# Reading a nanobody's interface with an EthD domain

The target is an EthD domain-containing protein from Xylariales. Its site combines a helical patch with a strand and adjoining loops.

Target sequence: MAYIISVVYPAGAKFNKDYYLTTHMPLVQKLWAPVGLKGWRVAEYTNPGAPYAFQAWLEWESDKHADEGVKSAAGATIFADVPNFSDQAAAVLSGQQIGSASW

Starting nanobody: DVQLVESGGGLVQPGGSLRLSCAASGDISFLLGTGWYRQAPGKQRELVATIFGDGSTEYADSVKGRFTISRDNAKNTVYLQMNSLRPEDTAVYYCNALVLGRSGILGNYWGQGTLVTVSS

Modelled complex:
Amino acid sequence: MAYIISVVYPAGAKFNKDYYLTTHMPLVQKLWAPVGLKGWRVAEYTNPGAPYAFQAWLEWESDKHADEGVKSAAGATIFADVPNFSDQAAAVLSGQQIGSASW
Amino acid sequence: DVQLVESGGGLVQPGGSLRLSCAASGDISFLLGTGWYRQAPGKQRELVATIFGDGSTEYADSVKGRFTISRDNAKNTVYLQMNSLRPEDTAVYYCNALVLGRSGILGNYWGQGTLVTVSS
């Protein structure tokens, strides 16, 4: 079972999607894949009244890998990059994956 | 909200020492990165030293061997020990912190600056 870090960006922010997808997320992968990041997904929310417009899910090998990754120089580099694509602060959620299914 | 307050600046002769402090207060769960930047008149702000959440450090080449960054986690305070000061170290020194708040909000904060003057 994976450990999840999710990063959400508030609705109404000026958000540079091209930078996010072509620069930021590749940086995330480059710095964190060697230290236990297993995958990532991102979404743009378009439903009216949504409190967030963008969300990333970061799937980690374990809670220890995620904690060490976040607290490292790599983590600081990744999170310090947020002002380059969003004019509002991100919120960070973290927790254990407790279920999944595919078909 | 997080507030950063710098202190410890002043006038010192070449070869002297100063210790800067940056006290962080407010909605702090974890300091992901805290550092010192400096800006001399007419120049761009430059990184001096950073301490990361895991305790690792990074220094500008111009200050390696002379400056030491350290942290007191119990007080949420970061220090910059500046030894062997030179006239070119004269600048306003700013504390910067990347903070994970207790509400999960990720914030990037700056202090007001403290002036360091190295002059005869």
């Amino acid at each position: 079972m994976a450990y999840i870090i999710s990063v959400v960006y508030p609705a109404g922010a000026k958000f540079n999607k091209d930078y996010y997808l072509t620069t930021h997320m590749p940086l995330v992968q480059k710095l964190w894949a060697p230290v236990g990041l297993k995958g990532w997904r991102v979404a743009e929310y378009t439903n009216p009244g949504a409190p967030y417009a963008f969300q990333a899910w970061l799937e980690w090998e374990s809670d220890k890998h995620a904690d060490e990754g976040v607290k490292s120089a790599a983590g600081a580099t990744i999170f310090a990059d947020v002002p380059n694509f969003s004019d509002q602060a991100a919120a960070v959620l973290s927790g254990q994956q407790i279920g999944s299914a595919s078909w | 909200d997080v507030q950063l307050v710098e202190s410890g600046g002043g006038l010192v002769q070449p070869g002297g020492s100063l210790r800067l402090s940056c006290a962080a207060s407010g909605d702090i769960s974890f300091l992901l990165g805290t550092g010192w930047y400096r800006q001399a008149p007419g120049k761009q702000r430059e990184l001096v030293a950073t301490i990361f959440g895991d305790g690792s450090t990074e220094y500008a080449d111009s200050v390696k061997g002379r400056f030491t960054i350290s942290r007191d986690n119990a007080k949420n305070t970061v220090y910059l020990q500046m030894n062997s000061l030179r006239p070119e170290d004269t600048a306003v020194y700013y504390c910067n912190a990347l903070v994970l708040g207790r509400s999960g909000i990720l914030g990037n904060y700056w202090g007001q600056g403290t002036l360091v003057t190295v002059s005869s």

Numbering is sequential along each chain, not by antibody convention. Every binding outcome is inferred from predicted structures; nothing is measured. Each trial edits the baseline, the best binder so far, and edits are kept only where stated.

## The helical patch

### Trial 1

Problem: Binder Phe52 rests on target Ala73 and Ala76; binder Gly101 has no steady contact. How do you rate tyrosine in place of Phe52 and leucine in place of Gly101 for affinity: positive, negative or null?

Solution: Positive, by prediction, and both join the baseline. Their contacts are unchanged, leaving the gain unexplained.

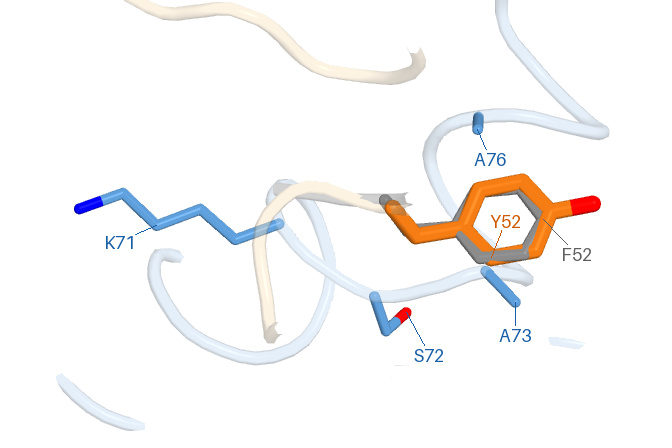
Tyrosine (orange) in place of Phe52 (gray), with target Lys71, Ser72, Ala73 and Ala76 (blue). Only one of the repeated predictions is pictured each time, with dashes for its possible hydrogen bonds; only those that persist from model to model count as bonds in the text.

### Trial 2

Problem: Binder Tyr52 covers those same alanines, and Ile105 meets target Ala91. Does lysine in place of Tyr52, with alanine in place of Ile105, tighten the hold?

Solution: Seemingly not; the predicted grip loosens greatly. No reliable pose emerges, perhaps because charge suits the alanines poorly.

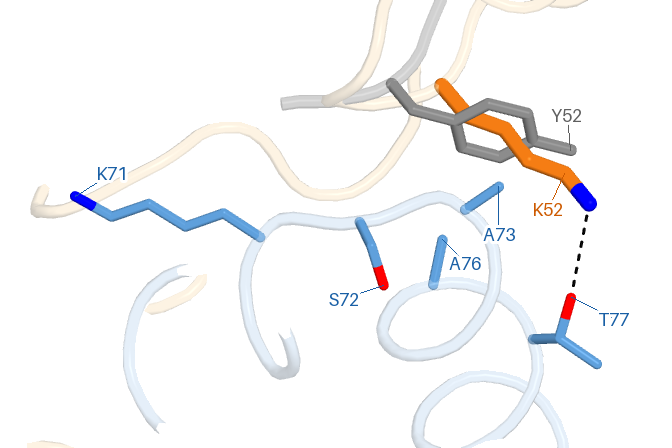
Lysine in place of Tyr52, near target Ala73 and Ala76.

### Trial 3

Problem: Binder Leu98 lies against target Ala76, Phe79 and Ala80; binder Leu106 against target Phe79 and Val92. Is binding predicted to strengthen with asparagine in place of Leu98 and valine in place of Leu106?

Solution: No, it appears far weaker. Asn98 only grazes the alanines, and Val106 loses target Val92. Both edits probably sacrifice hydrophobic packing.

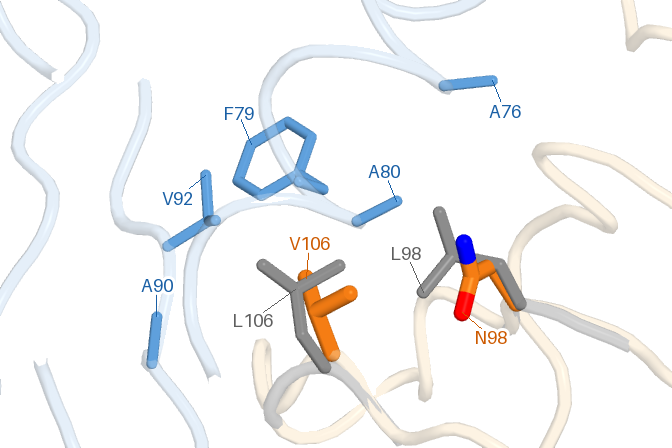
Asparagine in place of Leu98 and valine in place of Leu106, around target Phe79.

### Trial 4

Problem: Binder Gly53 shares a backbone hydrogen bond with target Lys71, while Leu98 covers the helical patch. Would you expect glutamate in place of Gly53 and lysine in place of Leu98 to help engagement?

Solution: No, they are expected to hinder it severely. The pose becomes uncertain; burying lysine's charge may contribute.

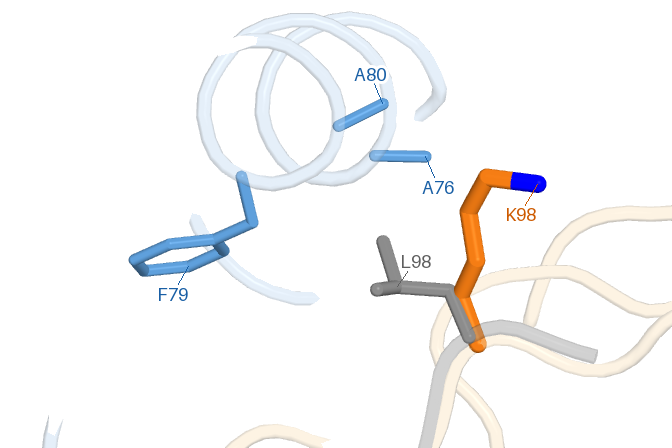
Lysine in place of Leu98, near target Ala76, Phe79 and Ala80.

### Trial 5

Problem: Binder Tyr52 meets target Ala73 and Ala76; binder Asp54 meets target Lys71 and Ser72. Is the binder likely stickier with arginine in place of Tyr52 and asparagine in place of Asp54?

Solution: No, it is predicted to be much less sticky. Again a positive charge at 52 accompanies an unreliable pose, suggesting a mismatch.

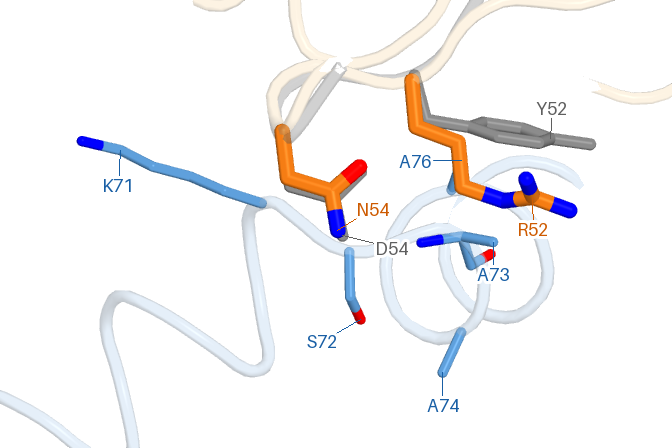
Arginine in place of Tyr52 and asparagine in place of Asp54, overlaid on the baseline pose by target Lys71 and Ala73.

## The CDR1 and CDR3 contacts

### Trial 6

Problem: Binder Phe30 touches target Lys71; binder Gly33 lacks a steady partner. How do you rate isoleucine in place of Phe30 and serine in place of Gly33 for affinity?

Solution: Positive, as computed, and both are kept. Ile30 retains target Lys71, Ser33 brushes target Ala76, and binder Tyr52 gains target Ser72, suggesting a closer fit.

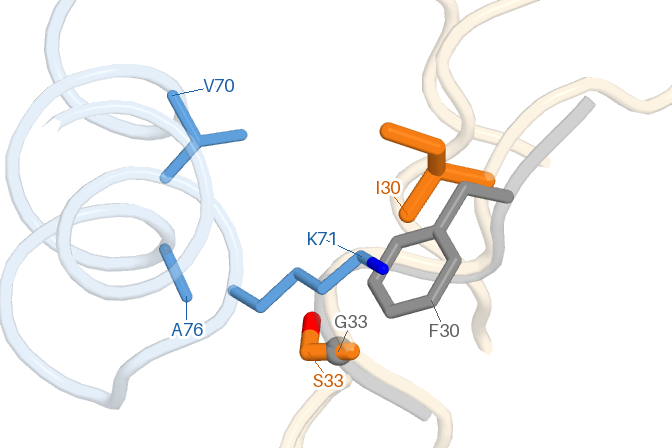
Isoleucine in place of Phe30 and serine in place of Gly33, near target Lys71 and Ala76.

### Trial 7

Problem: Binder Leu31 makes no lasting contact, and Leu100 meets target Val92. Does phenylalanine in place of Leu31, with isoleucine in place of Leu100, tighten the hold?

Solution: Seemingly yes, in prediction; both carry forward. Their own contacts are unchanged, and binder Ile30 leaves target Lys71, but binder Leu106 adds packing against target Val82 and Ala90, possibly explaining the gain.

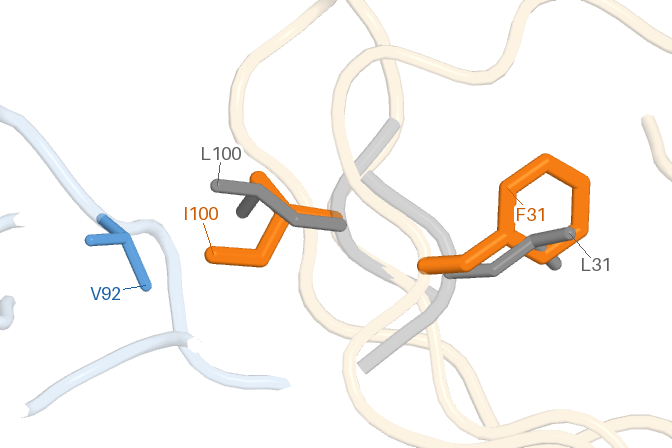
Phenylalanine in place of Leu31 and isoleucine in place of Leu100, with target Val92.

### Trial 8

Problem: Binder Leu32 touches target Val70 and Phe79, sharing the latter with binder Leu98. Is binding predicted to strengthen with valine in place of Leu32 and phenylalanine in place of Leu98?

Solution: No, it appears weaker. Val32 trades target Val70 for Ala76, which Phe98 loses. Shape apparently matters alongside hydrophobicity.

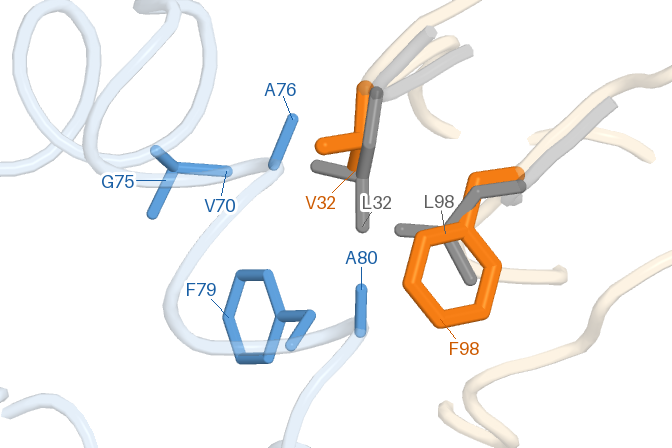
Valine in place of Leu32 and phenylalanine in place of Leu98, near target Val70, Ala76 and Phe79.

### Trial 9

Problem: Binder Leu32 spans target Val70 and Phe79; binder Ile100 meets target Val92. Would you expect tyrosine in place of Leu32 and methionine in place of Ile100 to help engagement?

Solution: No, they are expected to hinder it. Both keep their partners, but binder Leu106 loses its packing against target Val82 and Ala90, suggesting an indirect cost.

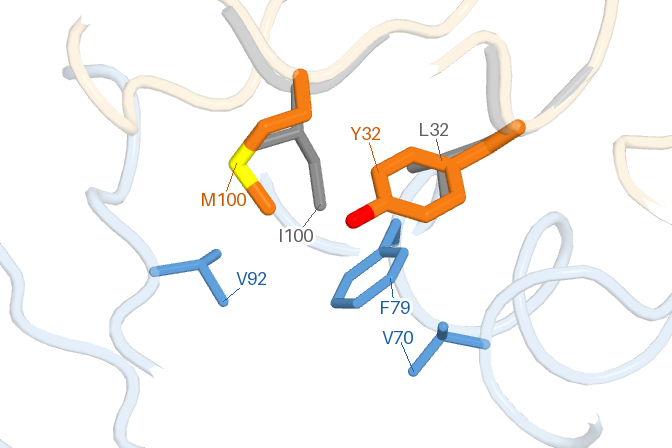
Tyrosine in place of Leu32 and methionine in place of Ile100, near target Val70, Phe79 and Val92.

### Trial 10

Problem: Binder Ser33 grazes target Ala76, which binder Leu98 also covers. Is the binder likely stickier with leucine in place of Ser33 and tyrosine in place of Leu98?

Solution: No, far less sticky, as modelled. Leu33 presses on that alanine, while Tyr98 keeps only target Ala80. The added bulk may crowd the patch.

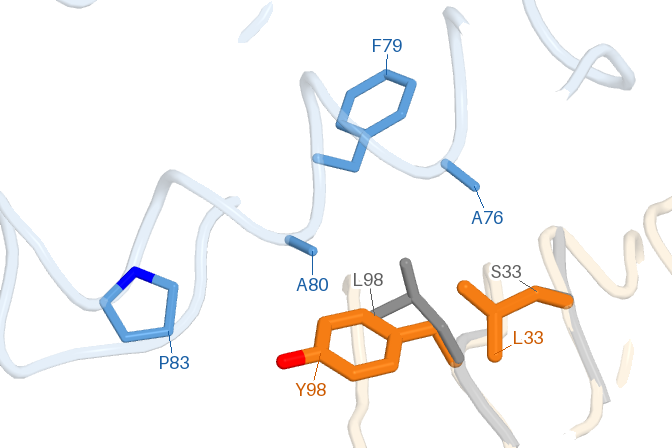
Leucine in place of Ser33 and tyrosine in place of Leu98, near target Ala76, Phe79 and Ala80.

## The backbone hydrogen bonds

### Trial 11

Problem: Binder Asp54 holds target Lys71 through packing and a backbone bond; binder Ile105 skims target Ala89 to Ala91. How do you rate tyrosine in place of Asp54 and valine in place of Ile105 for affinity?

Solution: Negative, by prediction. Tyr54 adds a hydrogen bond to target Asp67 and touches target Glu68, while Val105 still skims. Binder Leu106 loses packing against target Ala90, perhaps outweighing those additions.

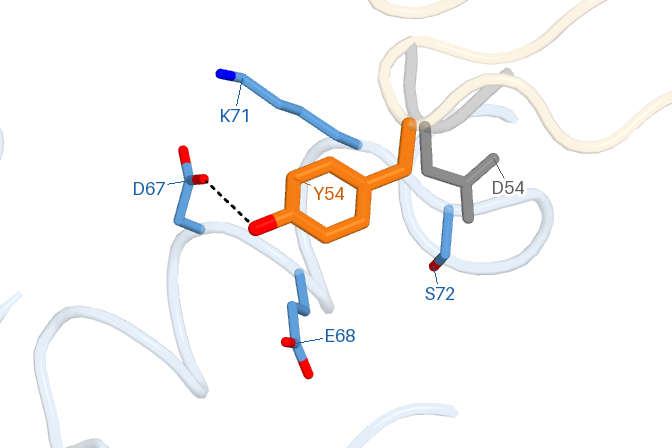
Tyrosine in place of Asp54, near target Asp67, Glu68 and Lys71.

### Trial 12

Problem: Binder Leu98 sits on the helical patch, and Gly104 pairs backbones with target Val92. Does tyrosine in place of Leu98, with valine in place of Gly104, tighten the hold?

Solution: Seemingly not; the computed grip loosens sharply. No dependable pose remains, and either larger residue might obstruct docking.

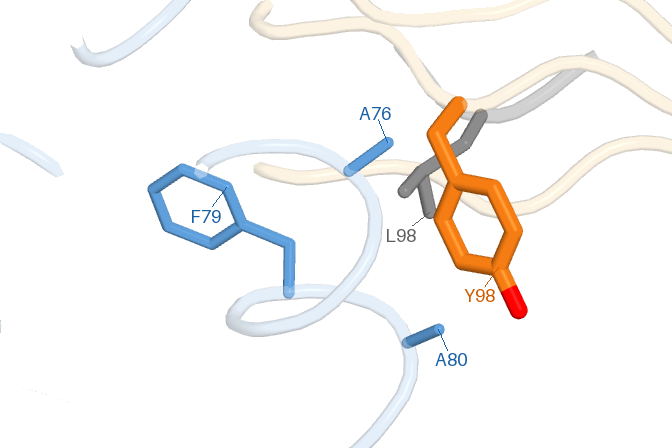
Tyrosine in place of Leu98, near target Ala76, Phe79 and Ala80.

### Trial 13

Problem: Binder Leu32 contacts target Val70 and Phe79; binder Gly53 hydrogen-bonds to target Lys71. Is binding predicted to strengthen with asparagine in place of Leu32 and serine in place of Gly53?

Solution: No, it appears much weaker. Asn32 exchanges packing against target Val70 for a hydrogen bond to its backbone, and Ser53 touches the lysine without the backbone bond. Either loss could matter.

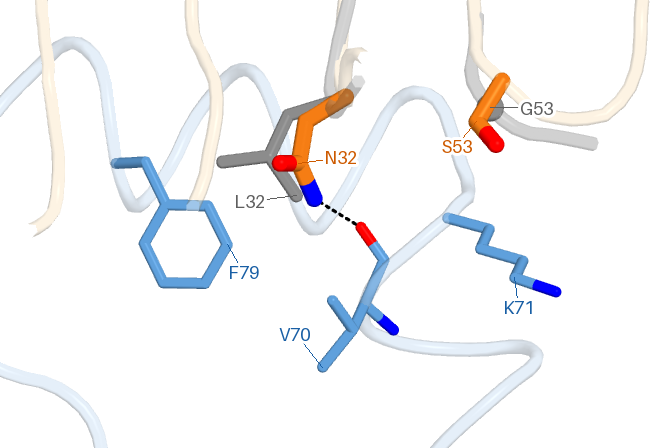
Asparagine in place of Leu32 and serine in place of Gly53, near target Val70, Lys71 and Phe79.

## Across strand and helices

### Trial 14

Problem: Binder Ile30 has no steady partner, and Ile100 touches target Val92. Would you expect phenylalanine in place of Ile30 and leucine in place of Ile100 to help engagement?

Solution: No, predicted engagement falls. Phe30 reaches target Val70 and Leu100 keeps its partner, but binder Leu106 stops packing against target Val82 and Ala90. Ile100 may help seat that leucine.

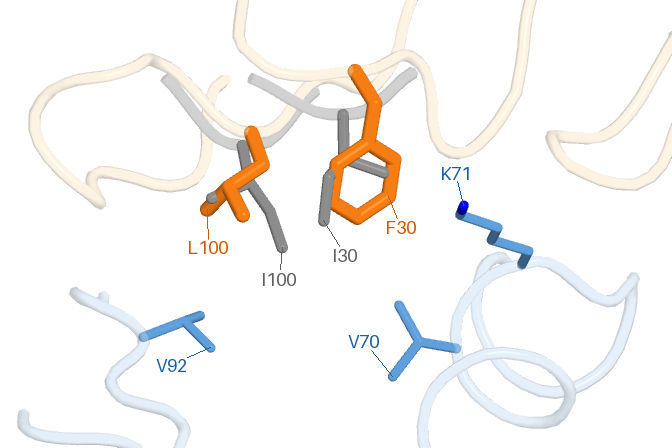
Phenylalanine in place of Ile30 and leucine in place of Ile100, near target Val70 and Val92.

### Trial 15

Problem: Binder Gly104 hydrogen-bonds to target Val92; binder Leu106 nestles among target Phe79, Val82 and Ala90. Is the binder likely stickier with alanine in place of Gly104 and methionine in place of Leu106?

Solution: No, much less sticky, by prediction. Their backbone bonds survive, but Met106 shifts its packing from target Val82 and Ala90 to Val92, possibly a poorer fit.

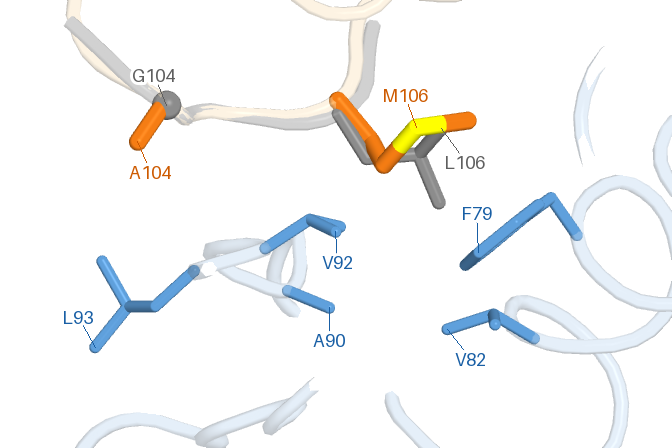
Alanine in place of Gly104 and methionine in place of Leu106, near target Val82, Ala90 and Val92.

### Trial 16

Problem: Binder Ser33 brushes target Ala76; binder Tyr52 covers target Ser72, Ala73 and Ala76. How do you rate valine in place of Ser33 and methionine in place of Tyr52 for affinity?

Solution: Strongly negative, as computed. Val33 settles on target Ala76 while binder Met52 and Leu98 lose it. Crowding or the missing ring could be responsible.

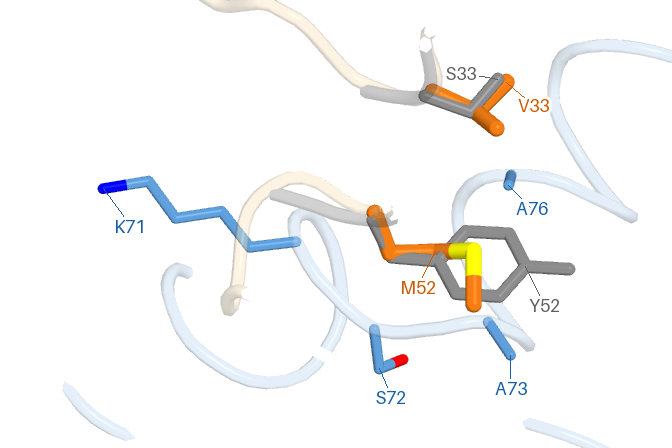
Valine in place of Ser33 and methionine in place of Tyr52, near target Ser72, Ala73 and Ala76.

### Trial 17

Problem: Binder Ser33 skims target Ala76; binder Leu106 meets target Phe79, Val82 and Ala90. Does aspartate in place of Ser33, with tyrosine in place of Leu106, tighten the hold?

Solution: Seemingly not; the modelled grip is far looser. Asp33 puts charge against the alanine, and Tyr106 packs only against target Phe79. Both are plausibly costly.

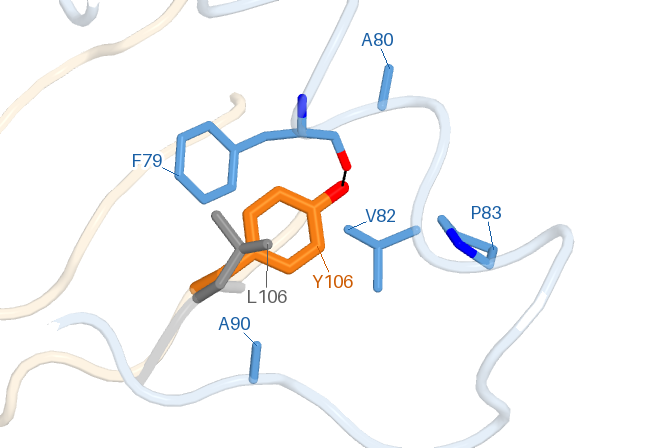
Tyrosine in place of Leu106, near target Phe79, Val82 and Ala90.

### Trial 18

Problem: Binder Leu98 covers target Ala76, Phe79 and Ala80; binder Gly104 pairs with target Val92. Is binding predicted to strengthen with phenylalanine in place of Leu98 and tyrosine in place of Gly104?

Solution: No, it appears far weaker. The pose is unresolved; perhaps there is too little room for the rings.

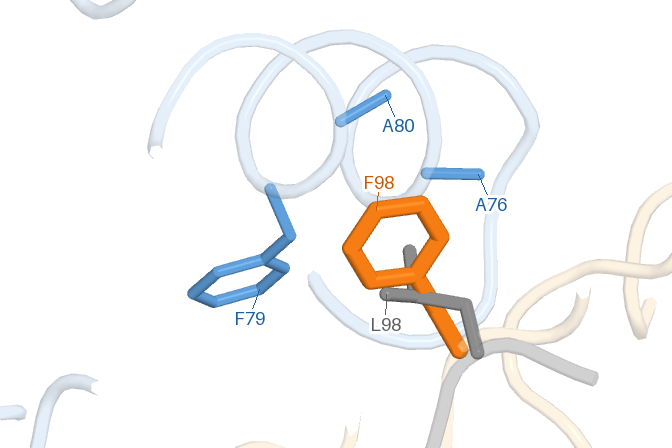
Phenylalanine in place of Leu98, near target Ala76, Phe79 and Ala80.

## The whole interface

The best design comes from trial 7 and carries Ile30, Phe31, Ser33, Tyr52, Ile100 and Leu101. It is predicted to bind far better than the start, with a confidently modelled interface.

Final nanobody: DVQLVESGGGLVQPGGSLRLSCAASGDISIFLSTGWYRQAPGKQRELVATIYGDGSTEYADSVKGRFTISRDNAKNTVYLQMNSLRPEDTAVYYCNALVILRSGILGNYWGQGTLVTVSS

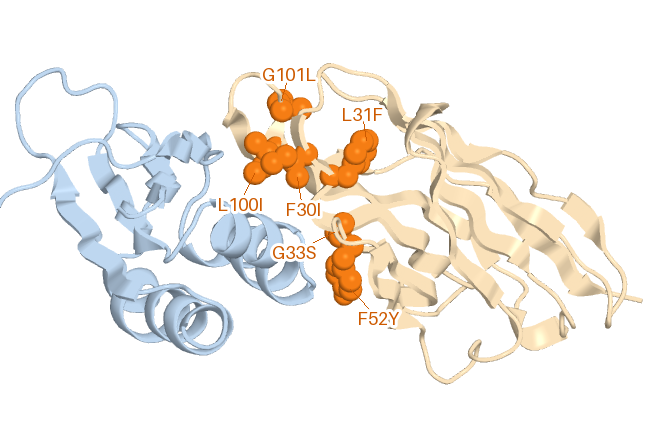
The final complex, target pale blue and binder pale orange, with side chains that differ from the start as orange spheres.

The predictions favor branched, nonpolar side chains around target Phe79, supplied by binder Leu32, Leu98 and Leu106, with the last also reaching target Val82 and Ala90. They favor binder Ile100 against target Val92, aromatic Tyr52 over target Ala73 and Ala76, and a small residue at binder position 33. Backbone hydrogen bonds join binder Gly53 and Asp54 to target Lys71, and binder Gly104 and Leu106 to target Val92 and Ala90, respectively.

Because the edits come in pairs, each positional preference is an inference. On the binder, the predictions discourage positive charge at 52, polar or aromatic residues at 98, bulk at 33, and replacing Leu32, Leu106 or either interface glycine.